Designing a minibinder against an Acinetobacter cupin domain protein

The binder covers a largely hydrophobic sheet of strands on this Acinetobacter cupin domain protein, along with the loops at its edges.

Target sequence: MTTENFDGNTVFDKGITSEEFAVFFTGTSYRSDLSTDPVEISNITFSPSARTKWHYHHTAEILLITGGTGWHQEDGQPAQRIQAGDVINVKAGTKHWHGASKDNWLSHIAITVPGENTATDIFDDVSDEEYNQLA

Starting binder, 70 residues: SKYISPEERKEQKKELIKAFPELVLVLLKNFGDFDDLKAVVKAIVEAKKGGKDLAEIKEKIEEIIEELKS

The predicted pose of the binder on its target:
Amino acid sequence: MTTENFDGNTVFDKGITSEEFAVFFTGTSYRSDLSTDPVEISNITFSPSARTKWHYHHTAEILLITGGTGWHQEDGQPAQRIQAGDVINVKAGTKHWHGASKDNWLSHIAITVPGENTATDIFDDVSDEEYNQLA
Amino acid sequence: SKYISPEERKEQKKELIKAFPELVLVLLKNFGDFDDLKAVVKAIVEAKKGGKDLAEIKEKIEEIIEELKS
């Protein structure tokens, strides 16, 4: 597997991982909390091939892709390739996953739109078989 | 070009992050087109090479907020 180095030359810190955070993902991913009030904002970094489980939020989530390349897929839609510079508005209740490409890291800011319920509902893994069918 | 010390850059990051909540809230209230946010993201991507003054990105955010409120 070819891996491009993530040199840490993005504006925001890669952050750390934890057992609680890691259960949300396949592969290694990192989180840095940037703001918690009045709007939850974090920086998320995925190592190559790392990705979330299928999940959704009860409010919208806005992803600001700040480094690397990866995939974003909403339930019932084909996967979309994403790259630094992209903005993704995931509407409330939209089941989706996202993660890094096979060949590069992915770094993004995640903004949770405020609302009465900002909890996340988690579903199945994105299997290696499903993931490896992507180009 | 201007030298930005590590300490100054850390402070600039904090000030930049503080500007995002109001930008997001204003965009949502005004049926905002997220194209303005895309421009901000591209500026952040370019700044990743170091040395770019993050205060300029914060000023851009503040201008967008003022325009949307007017």
């Amino acid at each position: 597997m070819t891996t491009e180095n993530f040199d840490g030359n993005t504006v925001f810190d890669k952050g750390i991982t934890s057992e609680e955070f890691a259960v949300f993902f396949t592969g290694t991913s990192y989180r840095s909390d940037l703001s918690t009030d009045p709007v939850e904002i974090s920086n998320i970094t995925f190592s190559p091939s790392a990705r979330t489980k299928w999940h959704y939020h009860h409010t919208a989530e806005i992803l600001l892709i700040t480094g690397g390349t990866g995939w974003h897929q909403e339930d019932g839609q084909p996967a979309q390739r994403i790259q630094a510079g992209d903005v993704i508005n995931v509407k409330a209740g939209t089941k989706h996953w996202h993660g890094a490409s096979k060949d590069n890291w992915l770094s993004h800011i995640a903004i949770t739109v405020p609302g009465e319920n900002t909890a996340t509902d988690i579903f199945d893994d994105v299997s290696d078989e499903e993931y490896n069918q992507l180009a | 070009s201007k030298y930005i010390s590590p300490e100054e850059r850390k402070e600039q990051k904090k000030e930049l992050i503080k500007a995002f909540p109001e930008l997001v809230l204003v965009l949502l209230k005004n049926f905002g087109d997220f194209d303005d946010l895309k421009a901000v993201v591209k500026a952040i991507v370019e700044a990743k090479k170091g040395g770019k003054d993050l205060a300029e990105i914060k000023e851009k955010i503040e201008e967008i907020i003022e325009e949307l409120k007017s």

The binder's first two helices lie across this surface, and the third touches a loop near the target's N-terminus. All structures and binding outcomes here come from computation, not from experiment. Each candidate is built from, and compared with, the parent, meaning the best design so far.

1. Is Leu16Pro predicted to let the binder engage the target more strongly? Result: No, far less strongly. Binder Leu16 only grazes target Phe12, and proline makes no lasting contact. The pose shifts, and binder Phe20 leaves target Leu64. Proline lacks the backbone NH a helix needs, so distortion of the first helix is a likely cause.

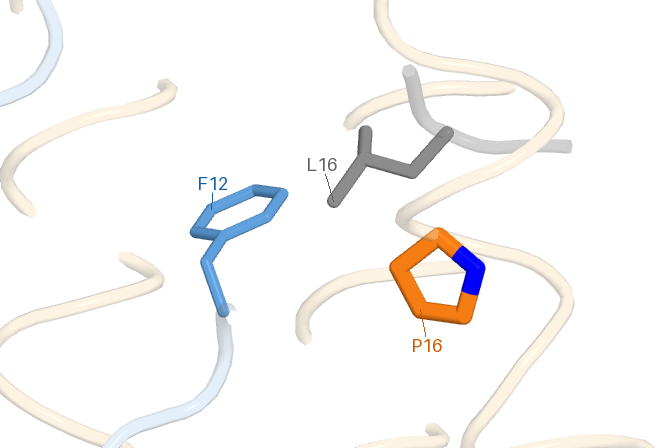
Leu16Pro beside target Phe12, with the old side chain gray, the new one orange and target residues blue. Only one of the repeated predictions is pictured each time, with dashes for its possible hydrogen bonds; the discussion ignores those that don't recur across predictions.

2. With Pro21Trp and Lys48Glu, is the binder expected to hold on as well as before? Result: No, it holds on less well in the model. Tryptophan keeps proline's contact with target Pro38 but loses Val39 and Ile41. Glutamate gives up target Asn9 and hydrogen-bonds to the Val11 backbone, while binder Lys13 loses its bond there. Either substitution could be responsible.

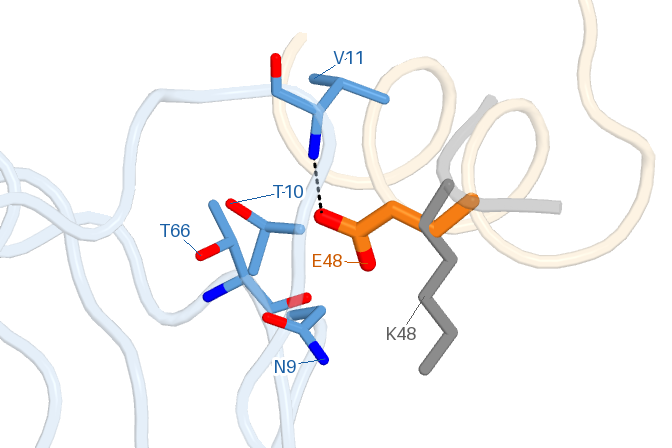
Lys48Glu with target Asn9, Thr10, Val11 and Thr66.

3. How would Leu37Gln and Lys49Thr change engagement with the target? Result: They greatly weaken predicted engagement. Glutamine stays against target Val87 and adds a hydrogen bond to Asn89, while threonine loses lysine's faint touch on target Asn9. Placing a polar amide on a hydrophobic patch may cost more than the bond repays.

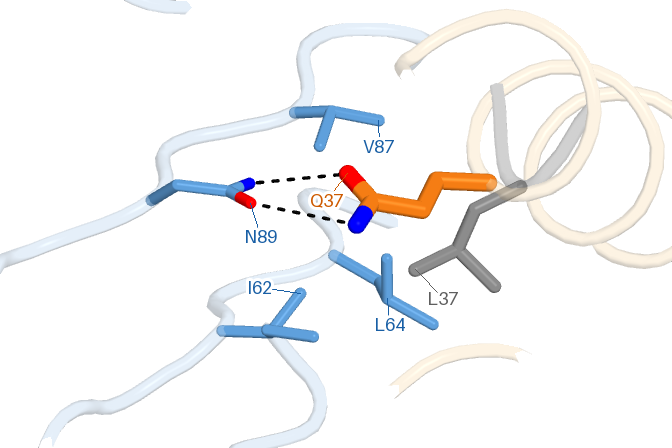
Leu37Gln with target Ile62, Leu64, Val87 and Asn89.

4. Will Pro21Ile let the binder engage more strongly? Result: Yes, predicted binding is stronger, and this candidate becomes the parent. Isoleucine trades target Val39 and Ile41 for Ser35, keeping Pro38. Binder Phe20 now reaches target Ile41 and Ile109, and binder Val24 reaches target Val39. Replacing a proline within the helix may let these neighbors settle onto the sheet.

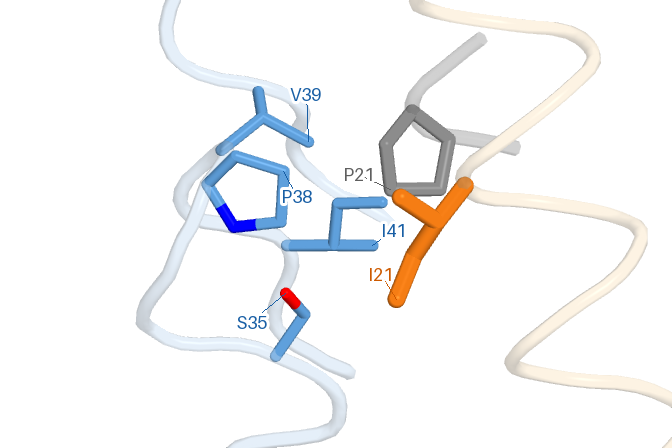
Pro21Ile with target Ser35, Pro38, Val39 and Ile41.

5. Does the Phe34Trp and Ile44Trp variant still hold on as well? Result: Yes, about as well by prediction, so the parent stays. Binder position 34 still meets target Ile62, and Trp44 adds target Val11 and Ile109 to Phe12 and Thr66. The larger rings appear to fit, with no net benefit.

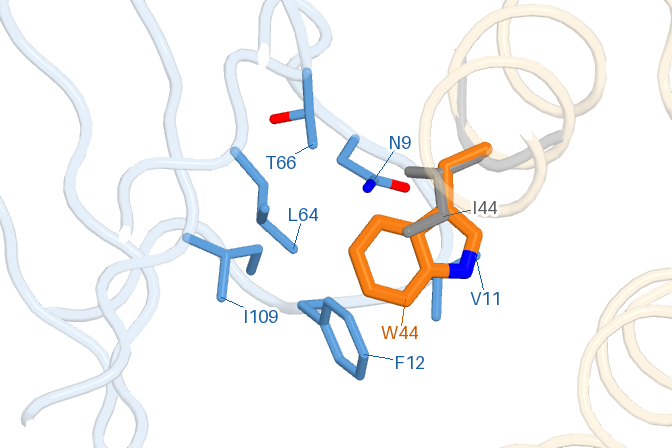
Ile44Trp with target Val11, Phe12, Thr66 and Ile109.

6. What would Lys13Asn and Ile57Glu do to engagement? Result: They sharply weaken it in the model. Asparagine replaces lysine's salt bridge to target Asp13 with a hydrogen bond to the Val11 backbone. Glutamate loses isoleucine's light contact with target Val11. The missing charge pair may matter, as may a new charge where the binder's helices probably pack together.

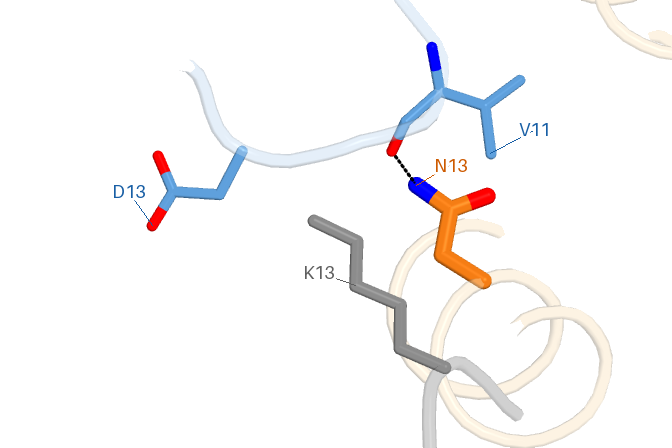
Lys13Asn with target Val11 and Asp13.

7. Are Phe20Asp and Leu54Met expected to make the binder engage more strongly? Result: No, far less strongly, and no reliable bound arrangement emerges. In the parent, Phe20 rests on target Ile41, Leu64 and Ile109, and Leu54 on target Val11. Burying aspartate among hydrophobic side chains is the likelier problem, though the pair is not separated.

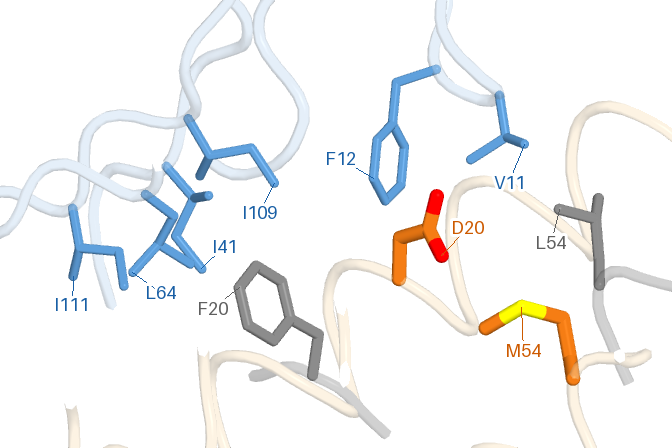
Phe20Asp and Leu54Met laid onto the parent's pose, with target Val11, Ile41, Leu64 and Ile109.

8. Does the binder keep its hold with Leu16Glu and Ile17Phe? Result: No, its predicted hold is much poorer, and its placement is uncertain. The parent's Leu16 meets target Phe12, and its Ile17 meets target Leu34. A charge beside the aromatic ring, or crowding by the new phenylalanine, could be the cause.

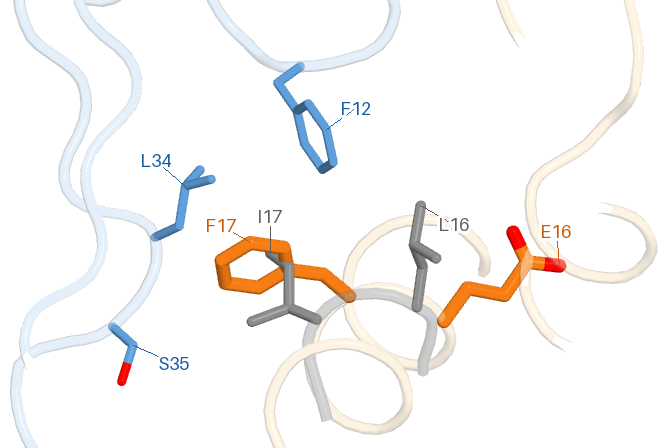
Leu16Glu and Ile17Phe laid onto the parent's pose, with target Phe12, Leu34 and Ser35.

9. How would Leu28Arg and Ala47Pro change engagement? Result: They weaken computed engagement. Leucine lies against target Val113 and Pro114, whereas arginine only brushes Pro114. Proline loses alanine's slight contact with target Val11 and may bend the second helix, so either substitution could contribute.

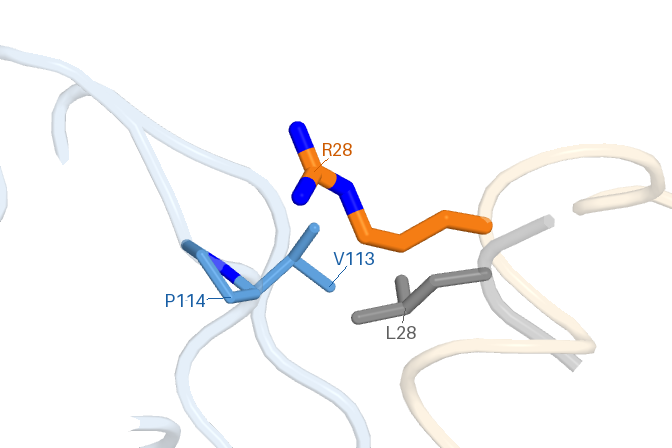
Leu28Arg with target Val113 and Pro114.

10. Will Ile17Lys and Ala47His let the binder engage more strongly? Result: Yes, more strongly in the model, and both pass into the new parent. Lysine keeps target Leu34 and adds Phe12, plausibly through its long hydrocarbon stem. Histidine sits against target Val11, which alanine only skims, and binder Lys13 gains a hydrogen bond to the target's Thr10 backbone. Together they seem to grip this loop more closely.

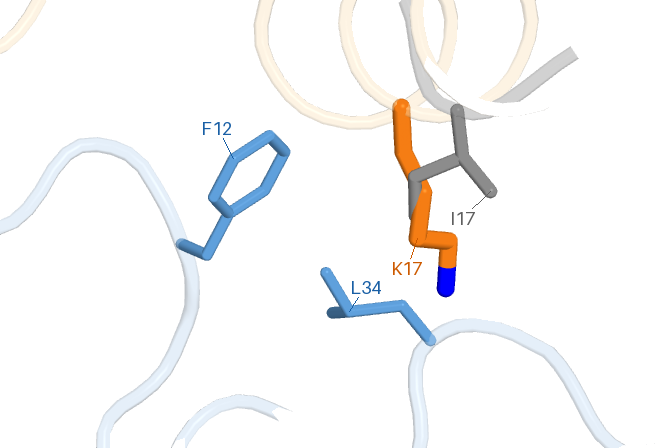
Ile17Lys with target Phe12 and Leu34.

11. Does the Val24Phe and Phe34Asn variant hold on as well as before? Result: No, it is predicted to hold on far less well. Phe24 gains target Ile62 and Val113 but loses Ile41, and binder Leu28 loses target Val39 and Val113. Asn34 exchanges hydrophobic contact with target Ile62 for a hydrogen bond to Asn89. Crowding and lost hydrophobic cover are both plausible explanations.

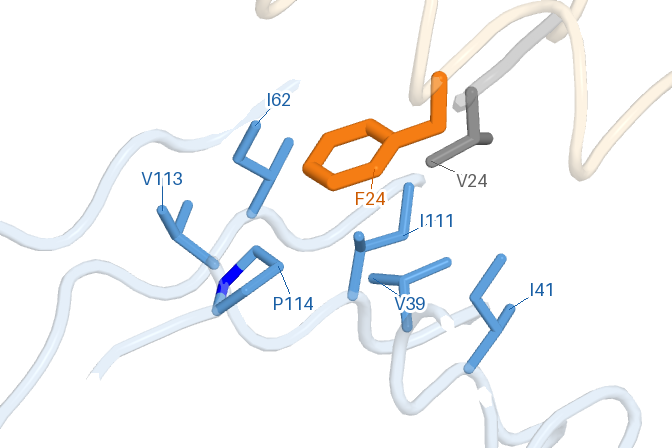
Val24Phe with target Val39, Ile41, Ile62, Ile111 and Val113.

12. How would Leu28Phe alter engagement? Result: It leaves predicted engagement essentially unchanged, and the parent stays. The ring keeps target Val39, Val113 and Pro114 and adds Ile62 and Ile111. The contacts do not explain why this wider reach brings no gain.

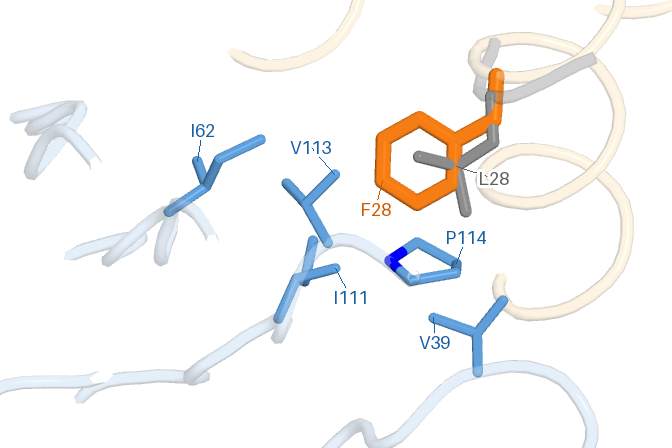
Leu28Phe with target Val39, Ile62, Ile111, Val113 and Pro114.

13. Will Phe20Ala let the binder engage more strongly? Result: No, predicted binding is far weaker. Phenylalanine spans target Phe12, Ile41, Leu64 and Ile109, and alanine holds none of them. Binder Leu16, Lys17 and Val24 also lose contacts. As this substitution comes alone, it strongly suggests that the ring anchors the first helix.

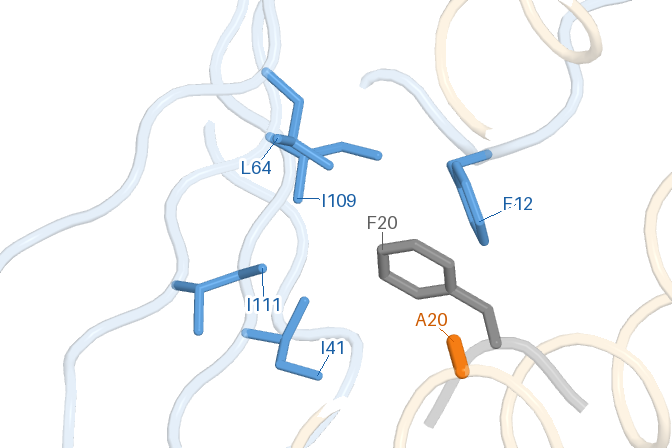
Phe20Ala with target Phe12, Ile41, Leu64 and Ile109.

14. Does the binder still hold on as well with Leu25Val and Lys48Gln? Result: Yes, about as well in the model, and neither is kept. The shorter valine retains target Pro38 but loses Val39. Glutamine swaps lysine's hydrogen bond to target Ser107 for one to the Thr66 backbone and touches Asn9, so this polar edge seems to offer alternative partners.

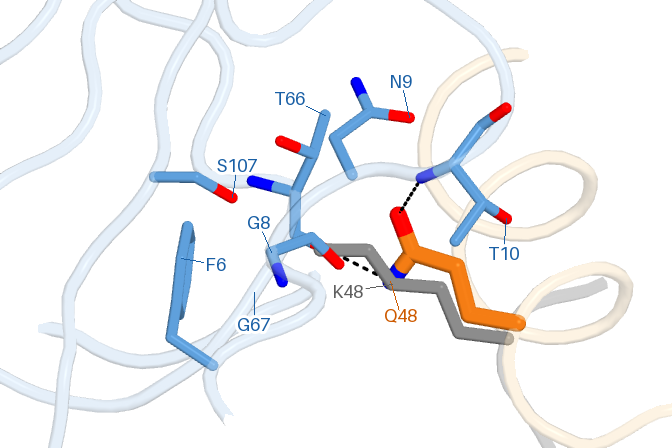
Lys48Gln with target Asn9, Thr66 and Ser107.

15. How would Leu27Phe and Lys38Arg change engagement? Result: They strengthen predicted engagement, and this candidate becomes the parent. Phe27 just reaches target Ile62, where leucine makes no lasting contact, and arginine lies against target Val87 as lysine does. Binder Phe34 gains target Asn89, but binder Leu28 loses target Val39, Val113 and Pro114. These contacts do not clearly account for the improvement.

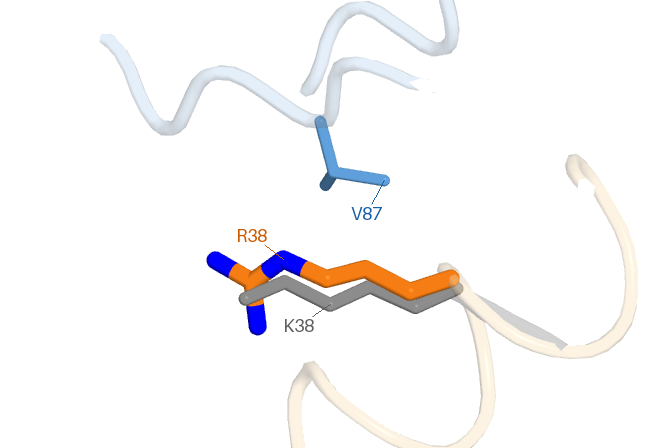
Lys38Arg with target Val87.

16. Is Phe34Leu expected to let the binder engage more strongly? Result: No, about as strongly, so the parent stays. Leucine keeps target Ile62 and loses Asn89, while binder Leu37 gains target Ile62 and binder Leu28 regains target Pro114. A hydrophobic side chain seems sufficient here, aromatic or not.

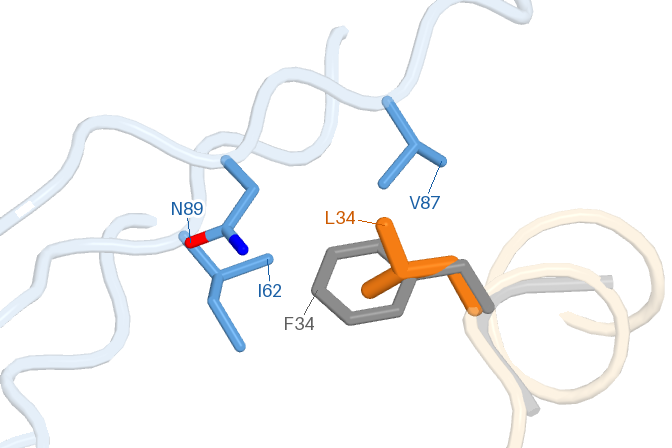
Phe34Leu with target Ile62, Val87 and Asn89.

The best design overall is candidate 15, which carries Ile17Lys, Pro21Ile, Leu27Phe, Lys38Arg and Ala47His. Its modelled interface is confident, and its predicted binding is far better than the starting binder's.

Final binder: SKYISPEERKEQKKELKKAFIELVLVFLKNFGDFDDLRAVVKAIVEHKKGGKDLAEIKEKIEEIIEELKS

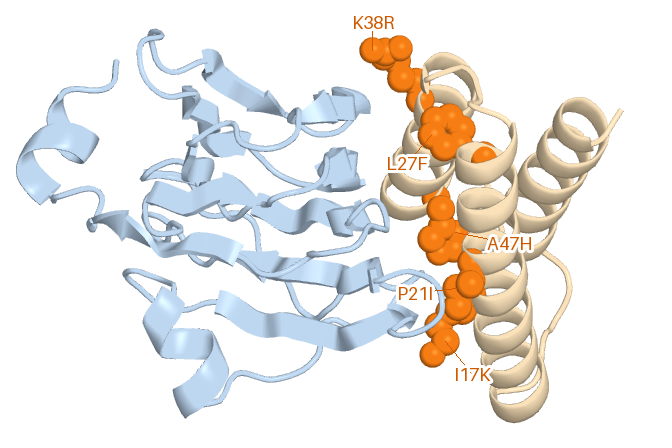
The final complex, with the target pale blue, the binder pale orange and side chains that differ from the start as orange spheres.

What does this target want from a binder? The predictions favor hydrophobic cover of its sheet, above all a large side chain like Phe20 against target Phe12, Leu64 and Ile109. Around it, binder Val24, Leu37 and Val41 cover target Val39, Ile41, Leu64 and Ile111. Isoleucine is preferred to proline at binder position 21, and either phenylalanine or leucine serves at 34, over target Ile62.

At the target's N-terminal loop, the favored design pairs Lys13 with target Asp13 and sets Leu16, Lys17 and His47 against target Val11 and Phe12. Lys17 and His47 are supported only as a pair, as are Phe27 and Arg38.

The predictions argue against new prolines within the helices and against shrinking Phe20. Polar or charged replacements at binder positions 16, 20, 28, 34 and 37 also look unfavorable, though each is seen only alongside another substitution. Extra bulk or a new hydrogen bond does not by itself ensure better predicted binding.